# Antibody recognition of an archaeal DUF2283 protein

The target was a DUF2283 domain-containing protein from Archaea.

Target sequence: MKIEYDSDVDAAYIYLDESPQARAEKTIELNENIIVDFDKNGKLIGIEILSASKVLRDKSTLSTKAISA

Starting antibody Fv, numbered sequentially along each chain: VH: EVQLVESGGGVVQPGRSLRLSCAASGFTISSYAMHWVRQAPGKGLEWVAVIRGVRGDKYYADSVKGRFTISRDNSKSTLYLQMNNLRAEDTAVYYCARAERSKGEPGSIVNVYLDYWGQGTLVTVSS VL: QSVLTQPPSVSAAPGQKVTISCSGSSSNYDLPAVSWYQQLPGTAPKLLIYDNNKRPSGIPDRFSGSKSGTSATLGITGLQTGDEADYYCGTSYDTGYDLVFGGGTKLTVL

This is the structural model for those sequences.
Amino acid sequence: MKIEYDSDVDAAYIYLDESPQARAEKTIELNENIIVDFDKNGKLIGIEILSASKVLRDKSTLSTKAISA
Amino acid sequence: EVQLVESGGGVVQPGRSLRLSCAASGFTISSYAMHWVRQAPGKGLEWVAVIRGVRGDKYYADSVKGRFTISRDNSKSTLYLQMNNLRAEDTAVYYCARAERSKGEPGSIVNVYLDYWGQGTLVTVSS
Amino acid sequence: QSVLTQPPSVSAAPGQKVTISCSGSSSNYDLPAVSWYQQLPGTAPKLLIYDNNKRPSGIPDRFSGSKSGTSATLGITGLQTGDEADYYCGTSYDTGYDLVFGGGTKLTVL
Repeated sequence: MKIEYDSDVDAAYIYLDESPQARAEKTIELNENIIVDFDKNGKLIGIEILSASKVLRDKSTLSTKAISA
Repeated sequence: EVQLVESGGGVVQPGRSLRLSCAASGFTISSYAMHWVRQAPGKGLEWVAVIRGVRGDKYYADSVKGRFTISRDNSKSTLYLQMNNLRAEDTAVYYCARAERSKGEPGSIVNVYLDYWGQGTLVTVSS
Repeated sequence: QSVLTQPPSVSAAPGQKVTISCSGSSSNYDLPAVSWYQQLPGTAPKLLIYDNNKRPSGIPDRFSGSKSGTSATLGITGLQTGDEADYYCGTSYDTGYDLVFGGGTKLTVL
């Protein structure tokens, strides 16, 4: 499980499938800050957390990485 | 003030390439899903591509998949559309647009709307 | 065929009311949240309605929207000649980012 944090926009992504080929085919909103991605087979591949500094209890141990296109 | 300004359109022959740019100001582009939408002369709107999220996931309409590539440069606040192997049916005004998330019920599928649009750039593919 | 079907044109006199429909092509799914866009002649589209029935700041309340099941409706009351435009409905499915638009409706104010 890998967690990436973009400090410029205060958003984190929790990778449950770390494959570069993992693609979201269905995306569900749990609430305004938590978005969940599933692949074409219904497998959970990741979770996006908006306003991550306010939503996560403790992010000090999380890895931080700039988002690339 | 949110602004989106497209550039890079022009007249090209079939099979050639063009790269469109969209300069964004008044917001951080990586905070939003960013879209390209095109409109052929006298026709309706056709969604083309999106880049979204922290991951920078990219999705394309079937009509352009494999030929077009969306990308962004967050440090330059710029969205791009690389259009390869252009065809006559790609002739259109190309708009960039910013998406906002619809306010949905918990557990619902994410849904968006395009709250700001650029003025468009014309691409003409003609021999 | 488009996934969203709109009438190609509607018309009414100044001061009157018009509605524009937007129907899902056919599915087991209700329409997701619908947005409406106004495109005045020679200009870029502009957001008119979002989340089925909400107006952005600056859109007058004579523009309204509703959604029921597989169809959505844009309502315009007190028609003005400046309302002559093309109107598009839009929604997204699956990942929430794969947008589809209706074919557009040309409104003529007679």

All structures and binding outcomes here are predictions from modelled interfaces, and none was measured.

## 1. Heavy R52M

Heavy Arg52, in CDR-H2, formed a salt bridge with target Asp37 and a hydrogen bond to target Thr27. In the prediction, R52M appeared to impair binding relative to the starting design, which was retained. The mutant could not be placed reliably on the target. Methionine is long but uncharged, so it probably could not replace arginine's polar interactions.

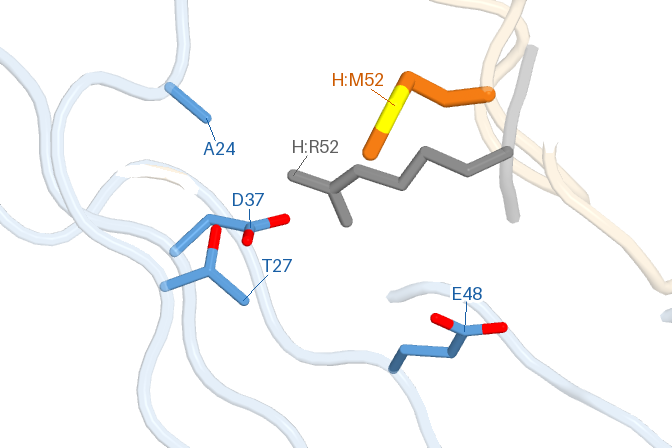
Heavy R52M with target Thr27, Asp37 and Glu48, showing the old side chain in gray, the new one in orange and target residues in blue. Throughout, dashed lines are the polar contacts of just the one model drawn; the discussion ignores those that don't recur across predictions.

## 2. Heavy V54M and I109E

Heavy Val54, in CDR-H2, lay against target Ala11 and Tyr13, with a backbone hydrogen bond to target Glu48. Heavy Ile109, in CDR-H3, rested on target Lys26. The pair boosted predicted affinity and became the best design so far.

Heavy Met54 extended its packing to target Glu4 and Ala12, and its backbone bonded to target Tyr15 instead. Heavy Glu109 touched target Lys26 and Ile28. Longer reach and an acid beside a lysine could both have helped, but neither was tested alone.

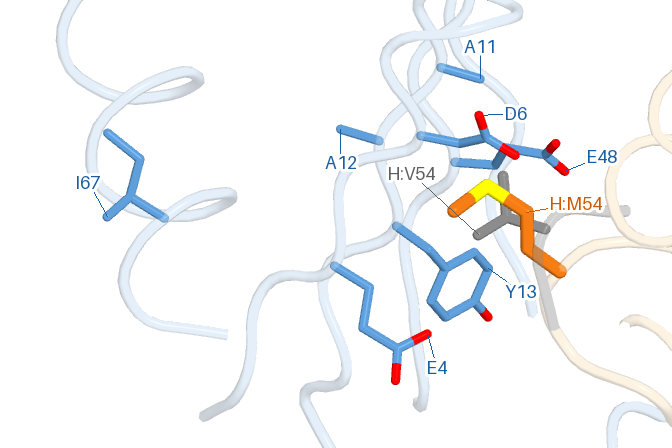
Heavy V54M with target Glu4, Ala11, Ala12 and Tyr13.

## 3. Heavy R52K and D57E

Heavy Arg52 paired with target Asp37, while heavy Asp57, also in CDR-H2, hydrogen-bonded to the backbone of target Ala24. With both changes made, predicted binding went down, and neither was kept. No dependable bound arrangement emerged. Both charges were preserved, suggesting that side-chain geometry mattered at one or both positions.

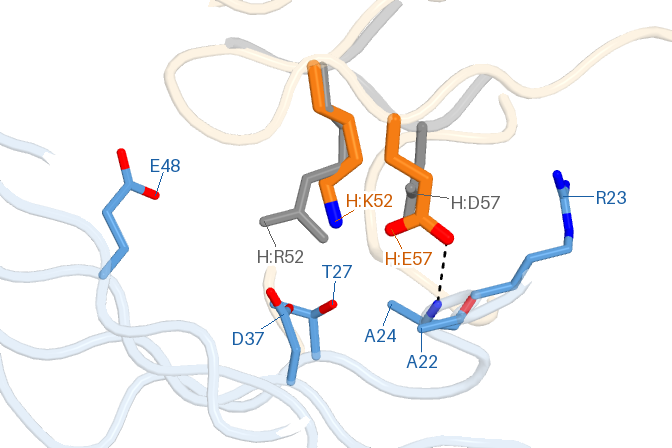
Heavy D57E and R52K with target Ala24, Thr27 and Asp37.

## 4. Heavy S30P

Heavy Ser30, in CDR-H1, only grazed target Asp6. With S30P in place, the antibody was predicted to bind better, and the change was carried forward. Proline made the same faint contact. Elsewhere, light Tyr97 settled against target Thr27 and heavy Met54 left target Ala11. The local contacts did not explain the gain.

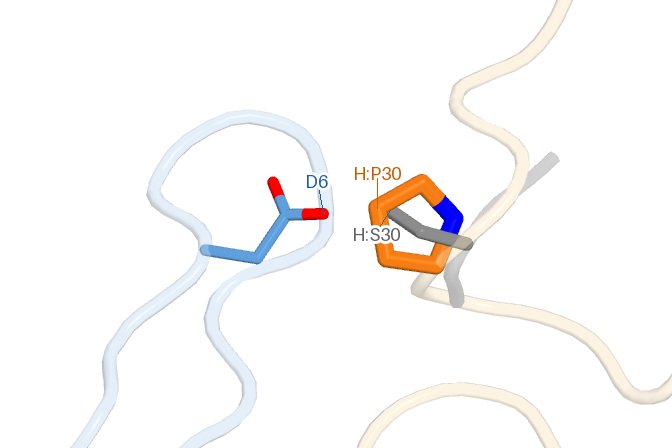
Heavy S30P with target Asp6.

## 5. Heavy S108P

Heavy Ser108, in CDR-H3, shared a main-chain hydrogen bond with Glu29, on a target strand. Introduced into this antibody, S108P was a large setback for predicted binding and was discarded. The model found no convincing placement. Proline lacks an amide hydrogen and restricts the backbone, and either property could have disrupted pairing with the strand.

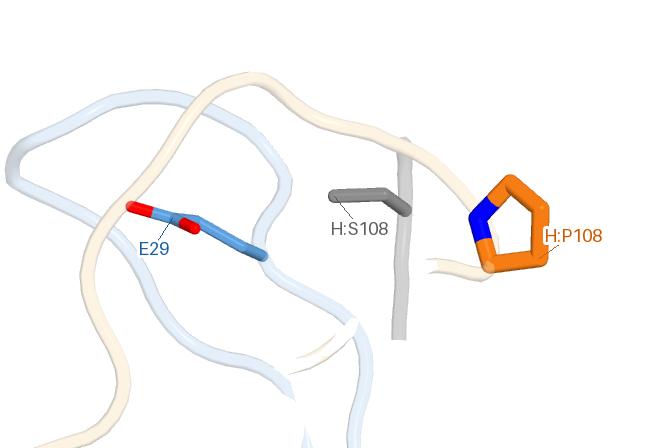
Heavy S108P, laid onto the earlier design's pose, with target Glu29.

## 6. Heavy G56P

Heavy Gly56, in CDR-H2, had no persistent contact with the target. The G56P mutant was predicted to bind more tightly than the best design so far and replaced it.

Proline just brushed target Tyr15. Heavy Met54 regained target Ala11, heavy Thr28 took over from heavy Ser31 against target Val9, and heavy Arg101 lost a salt bridge to target Glu48. With so little direct contact, proline may have helped by steadying the loop.

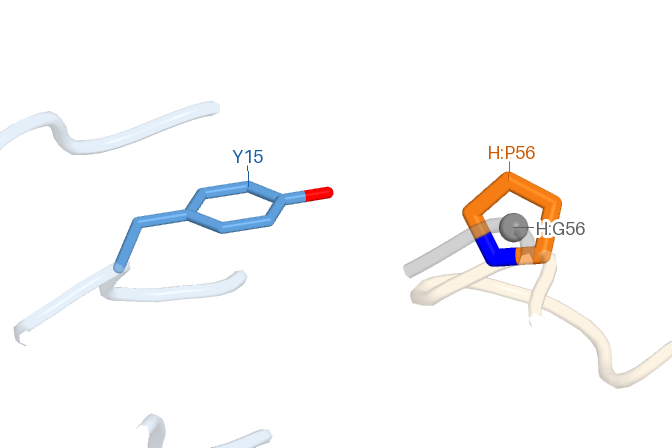
Heavy G56P with target Tyr15.

## 7. Heavy S31P and V110N

Heavy Ser31, in CDR-H1, lightly touched target Val9. Heavy Val110, in CDR-H3, lay against target Thr27 and paired with its backbone. In the model, the changes appeared to impair binding, and both were dropped.

Heavy Pro31 nestled against target Val9 and Leu50, and heavy Asn110 kept valine's contacts. However, target Thr27 lost its hydrogen bond to heavy Arg52 and its packing with light Tyr97. Those losses may have outweighed the gains, though neither change could be singled out.

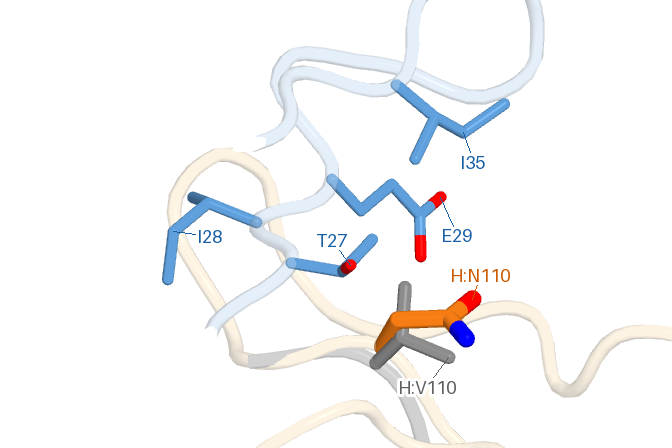
Heavy V110N with target Thr27, Ile28, Glu29 and Ile35.

## 8. Heavy D57S

Heavy Asp57 hydrogen-bonded to the backbone of target Ala24. The D57S mutation severely compromised predicted affinity and was not kept. Serine made no lasting contact, and heavy Arg55 traded its bond to the backbone of target Ala22 for bonds to those of Asp17 and Ile45. The aspartate probably secured CDR-H2 against this target loop in a way that the shorter, neutral serine could not.

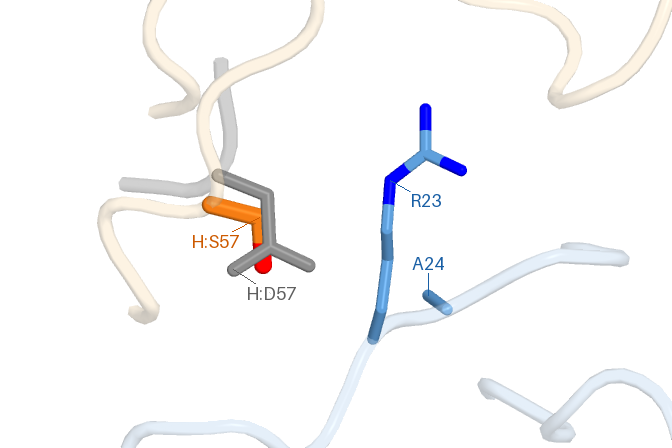
Heavy D57S with target Arg23 and Ala24.

## 9. Heavy Y59Q and S108L

Heavy Tyr59, in CDR-H2, leaned on target Arg23 and hydrogen-bonded to the backbone of target Ala24. Heavy Ser108 paired with the main chain of target Glu29. When both were changed, predicted binding fell sharply, and the mutant was set aside.

Heavy Leu108 preserved the main-chain bond, but heavy Gln59 scarcely reached target Arg23 and lost the bond to Ala24. Heavy Arg52 also released target Thr27. Losing the aromatic ring plausibly contributed, although this mutant alone could not apportion the effect.

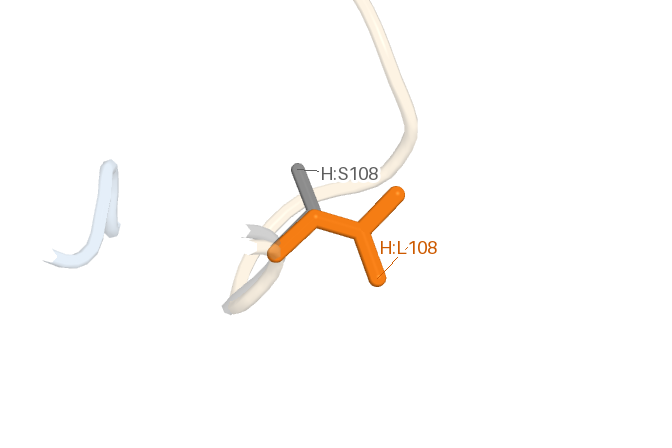
Heavy S108L, with no target residue close enough to be drawn.

## 10. Heavy R52K and E105Y

Heavy Arg52 bridged target Asp37 and Glu48 and hydrogen-bonded to target Thr27. Heavy Glu105, in CDR-H3, skimmed target Glu29. With these changes, the antibody was predicted to bind far worse, so neither was adopted.

Heavy Lys52 kept the hydrogen bond but lost the salt bridges, and heavy Tyr105 only brushed target Ile28 and Leu30. The antibody shifted, separating heavy Gly107 and Ser108 from the backbone of target Glu29. Lysine may have been unable to span the acids as arginine did, but its effect was not isolated.

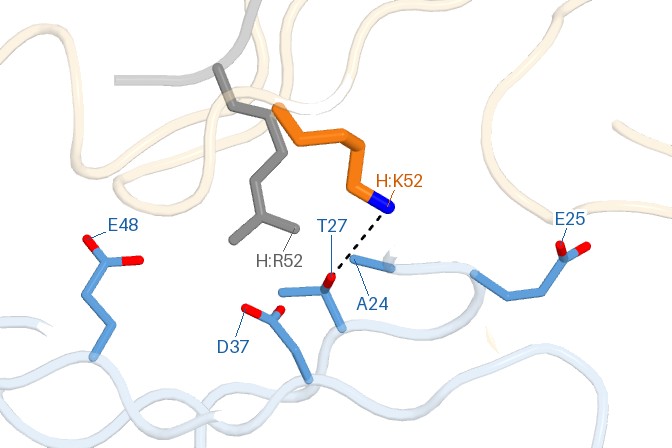
Heavy R52K with target Thr27, Asp37 and Glu48.

## 11. Heavy P30M and R101W

Heavy Pro30 grazed target Asp6 and Val9, and heavy Arg101, in CDR-H3, lay against target Ile35. Together the changes were a setback for predicted binding and were discarded.

Heavy Trp101 covered target Ile35 and Leu50, while heavy Met30 brushed only target Asp6. Heavy Ser31 replaced heavy Thr28 against target Val9. Removing a positive charge near target acids may have cost more than the added packing returned, though the methionine could also have been responsible.

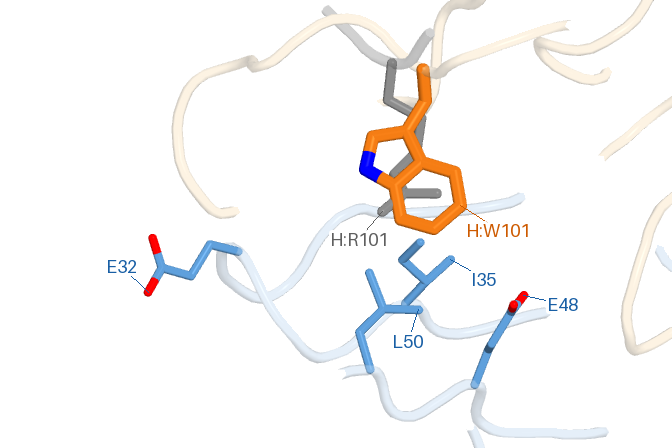
Heavy R101W with target Glu32, Ile35, Glu48 and Leu50.

## 12. Heavy R55H

Heavy Arg55, in CDR-H2, lay along target Tyr13 and Ile45 and hydrogen-bonded to Tyr13 and the backbone of Ala22. The R55H mutant was predicted to bind much more loosely than the best design so far, which stood.

Histidine sat against target Tyr13 and Tyr15 but made neither hydrogen bond. Heavy Arg52 and light Tyr97 also lost target Thr27. The site seemed to need arginine's combination of reach and hydrogen-bond donors.

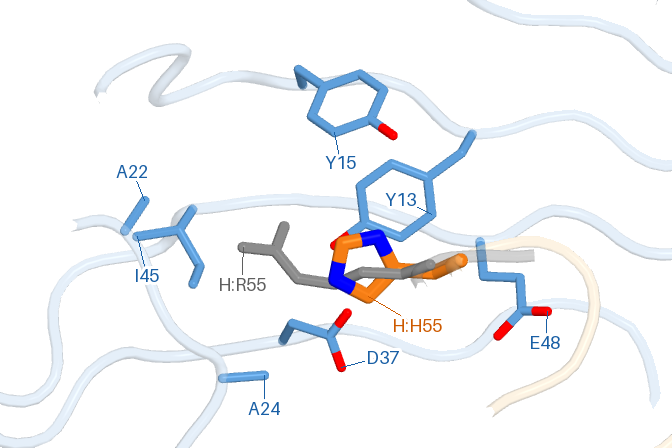
Heavy R55H with target Tyr13, Tyr15, Ala22 and Ile45.

## 13. Heavy Y59Q

Heavy Tyr59, which engaged target Arg23 and Ala24, was now changed alone. Y59Q appeared to impair binding in the model and was dropped. Glutamine held no steady contact, and heavy Lys58 lost its backbone hydrogen bond to target Arg23. The ring probably supported this stretch of the interface. The predicted loss was smaller than in mutant 9, suggesting that heavy S108L had added a cost there.

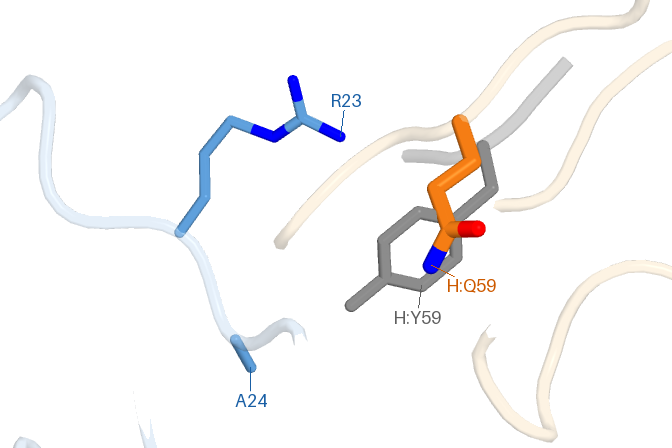
Heavy Y59Q with target Arg23 and Ala24.

## 14. Heavy S102N

Heavy Ser102, in CDR-H3, made only glancing contact with target Glu29. The S102N mutation compromised predicted affinity, so serine stayed. Asparagine touched the same residue just as faintly, and heavy Gly104 gained a backbone hydrogen bond to it. These contacts did not account for the decline.

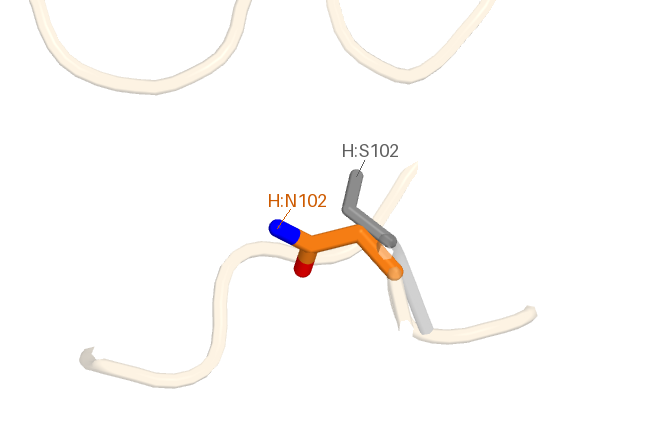
Heavy S102N, with no target residue close enough to be drawn.

## 15. Heavy P30I and S31A

Heavy Pro30 brushed target Asp6 and Val9, and heavy Ser31 brushed target Val9. With both changes made, predicted binding went up, giving a new best design so far.

Heavy Ala31 fitted against target Val9, heavy Ile30 added a light touch on target Ile67, and heavy Asp57 came to rest on target Arg23. The nonpolar pair may have suited the surface around Val9, although their separate contributions were unknown.

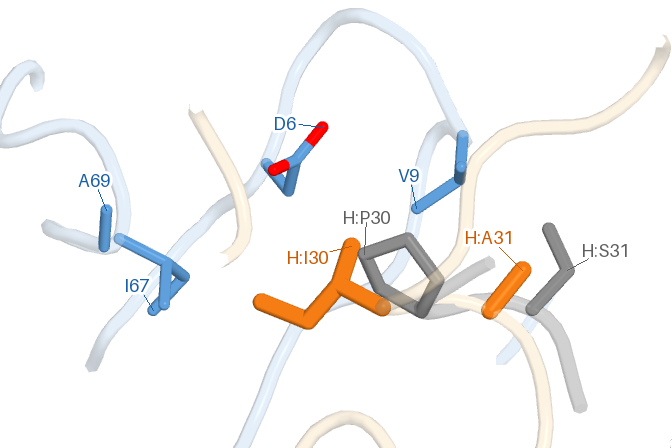
Heavy P30I and S31A with target Asp6, Val9, Ile67 and Ala69.

## 16. Heavy S108T

Heavy Ser108 still met target Glu29 backbone to backbone. With S108T in place, the antibody was predicted to bind about as well as before, and serine was retained. Threonine preserved the bond and added nothing. Considered alongside proline and leucine, it suggested a preference for a small polar residue with a free backbone amide.

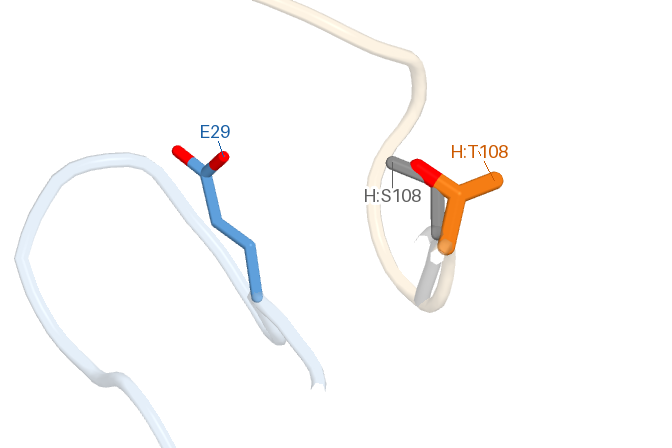
Heavy S108T with target Glu29.

## 17. Heavy R55M and R101I

Heavy Arg55 engaged target Tyr13, Ile45 and the backbone of Ala22. Heavy Arg101 formed a salt bridge with target Glu29 and lay against target Ile35. Introduced together, the changes were a major setback for predicted binding and were not kept.

Heavy Met55 touched target Tyr13 and Ala24 without hydrogen bonding, and heavy Ile101 scarcely reached either former partner. Nonpolar side chains probably could not replace the arginines' polar interactions, though the loss could not be divided between them.

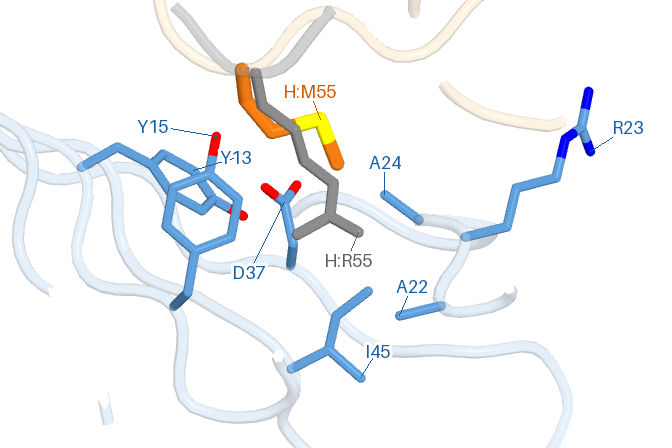
Heavy R55M with target Tyr13, Ala22, Ala24 and Ile45.

## 18. Heavy G107F

Heavy Gly107, in CDR-H3, shared a main-chain hydrogen bond with target Glu29. The G107F mutant was predicted to bind far more loosely than the best design so far and was discarded.

Phenylalanine kept that bond and added packing against target Leu30. However, heavy Ala31, Arg52 and Asp57 lost contacts with target Val9, Thr27 and Arg23, respectively. Accommodating the ring may have strained the loop and disturbed the wider fit.

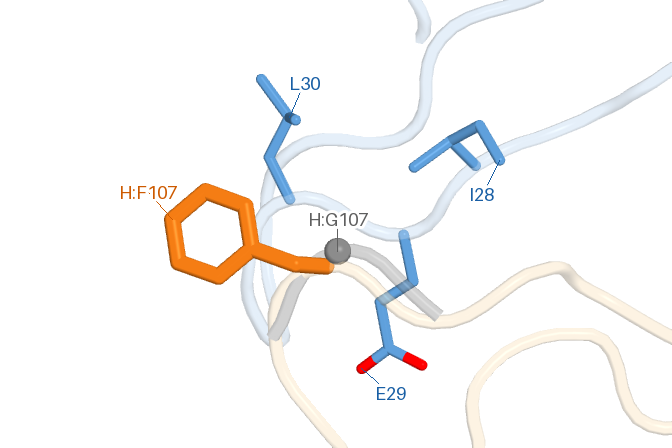
Heavy G107F with target Ile28, Glu29 and Leu30.

## The final design and the target's preferences

The best design overall was mutant 15, carrying heavy S30I, S31A, V54M, G56P and I109E with an unchanged light chain. Its interface was modelled with confidence, and it was predicted to bind far better than the start.

Final sequence: VH: EVQLVESGGGVVQPGRSLRLSCAASGFTIIAYAMHWVRQAPGKGLEWVAVIRGMRPDKYYADSVKGRFTISRDNSKSTLYLQMNNLRAEDTAVYYCARAERSKGEPGSEVNVYLDYWGQGTLVTVSS VL: QSVLTQPPSVSAAPGQKVTISCSGSSSNYDLPAVSWYQQLPGTAPKLLIYDNNKRPSGIPDRFSGSKSGTSATLGITGLQTGDEADYYCGTSYDTGYDLVFGGGTKLTVL

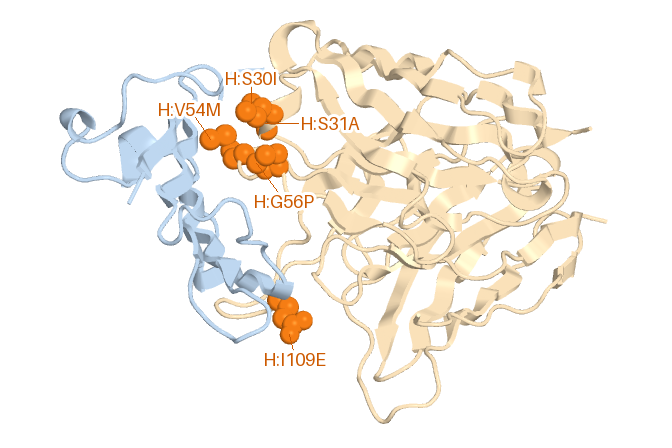
The final complex, with the target in pale blue, the antibody in pale orange and side chains that differ from the start as orange spheres.

In CDR-H2, the predictions favored arginine at heavy 52 for target Asp37 and Thr27, and at heavy 55 for target Tyr13 and Ala22. They also favored aspartate at heavy 57 and tyrosine at heavy 59 against target Arg23 and Ala24, with proline at heavy 56.

In CDR-H3, they favored main-chain pairing of heavy 107, 108 and 110 with target Glu29 and Thr27, using glycine at 107 and serine or threonine at 108. Heavy Arg101 complemented target Glu29 and Ile35, while light Thr95 and Tyr97 rested on target Glu25 and Thr27.

The other favored changes were tested only in pairs. Heavy Met54 reached across target Ala11 and Ala12, while heavy Glu109 ultimately formed a salt bridge with target Lys26. Heavy Ile30 and Ala31 offered nonpolar surface near target Val9.

The predictions argued against replacing the interface arginines, shortening heavy Asp57, removing the ring of heavy Tyr59, or putting proline at heavy 108 or bulk at heavy 107. Added hydrophobic contact was not favored when established polar interactions were lost with it.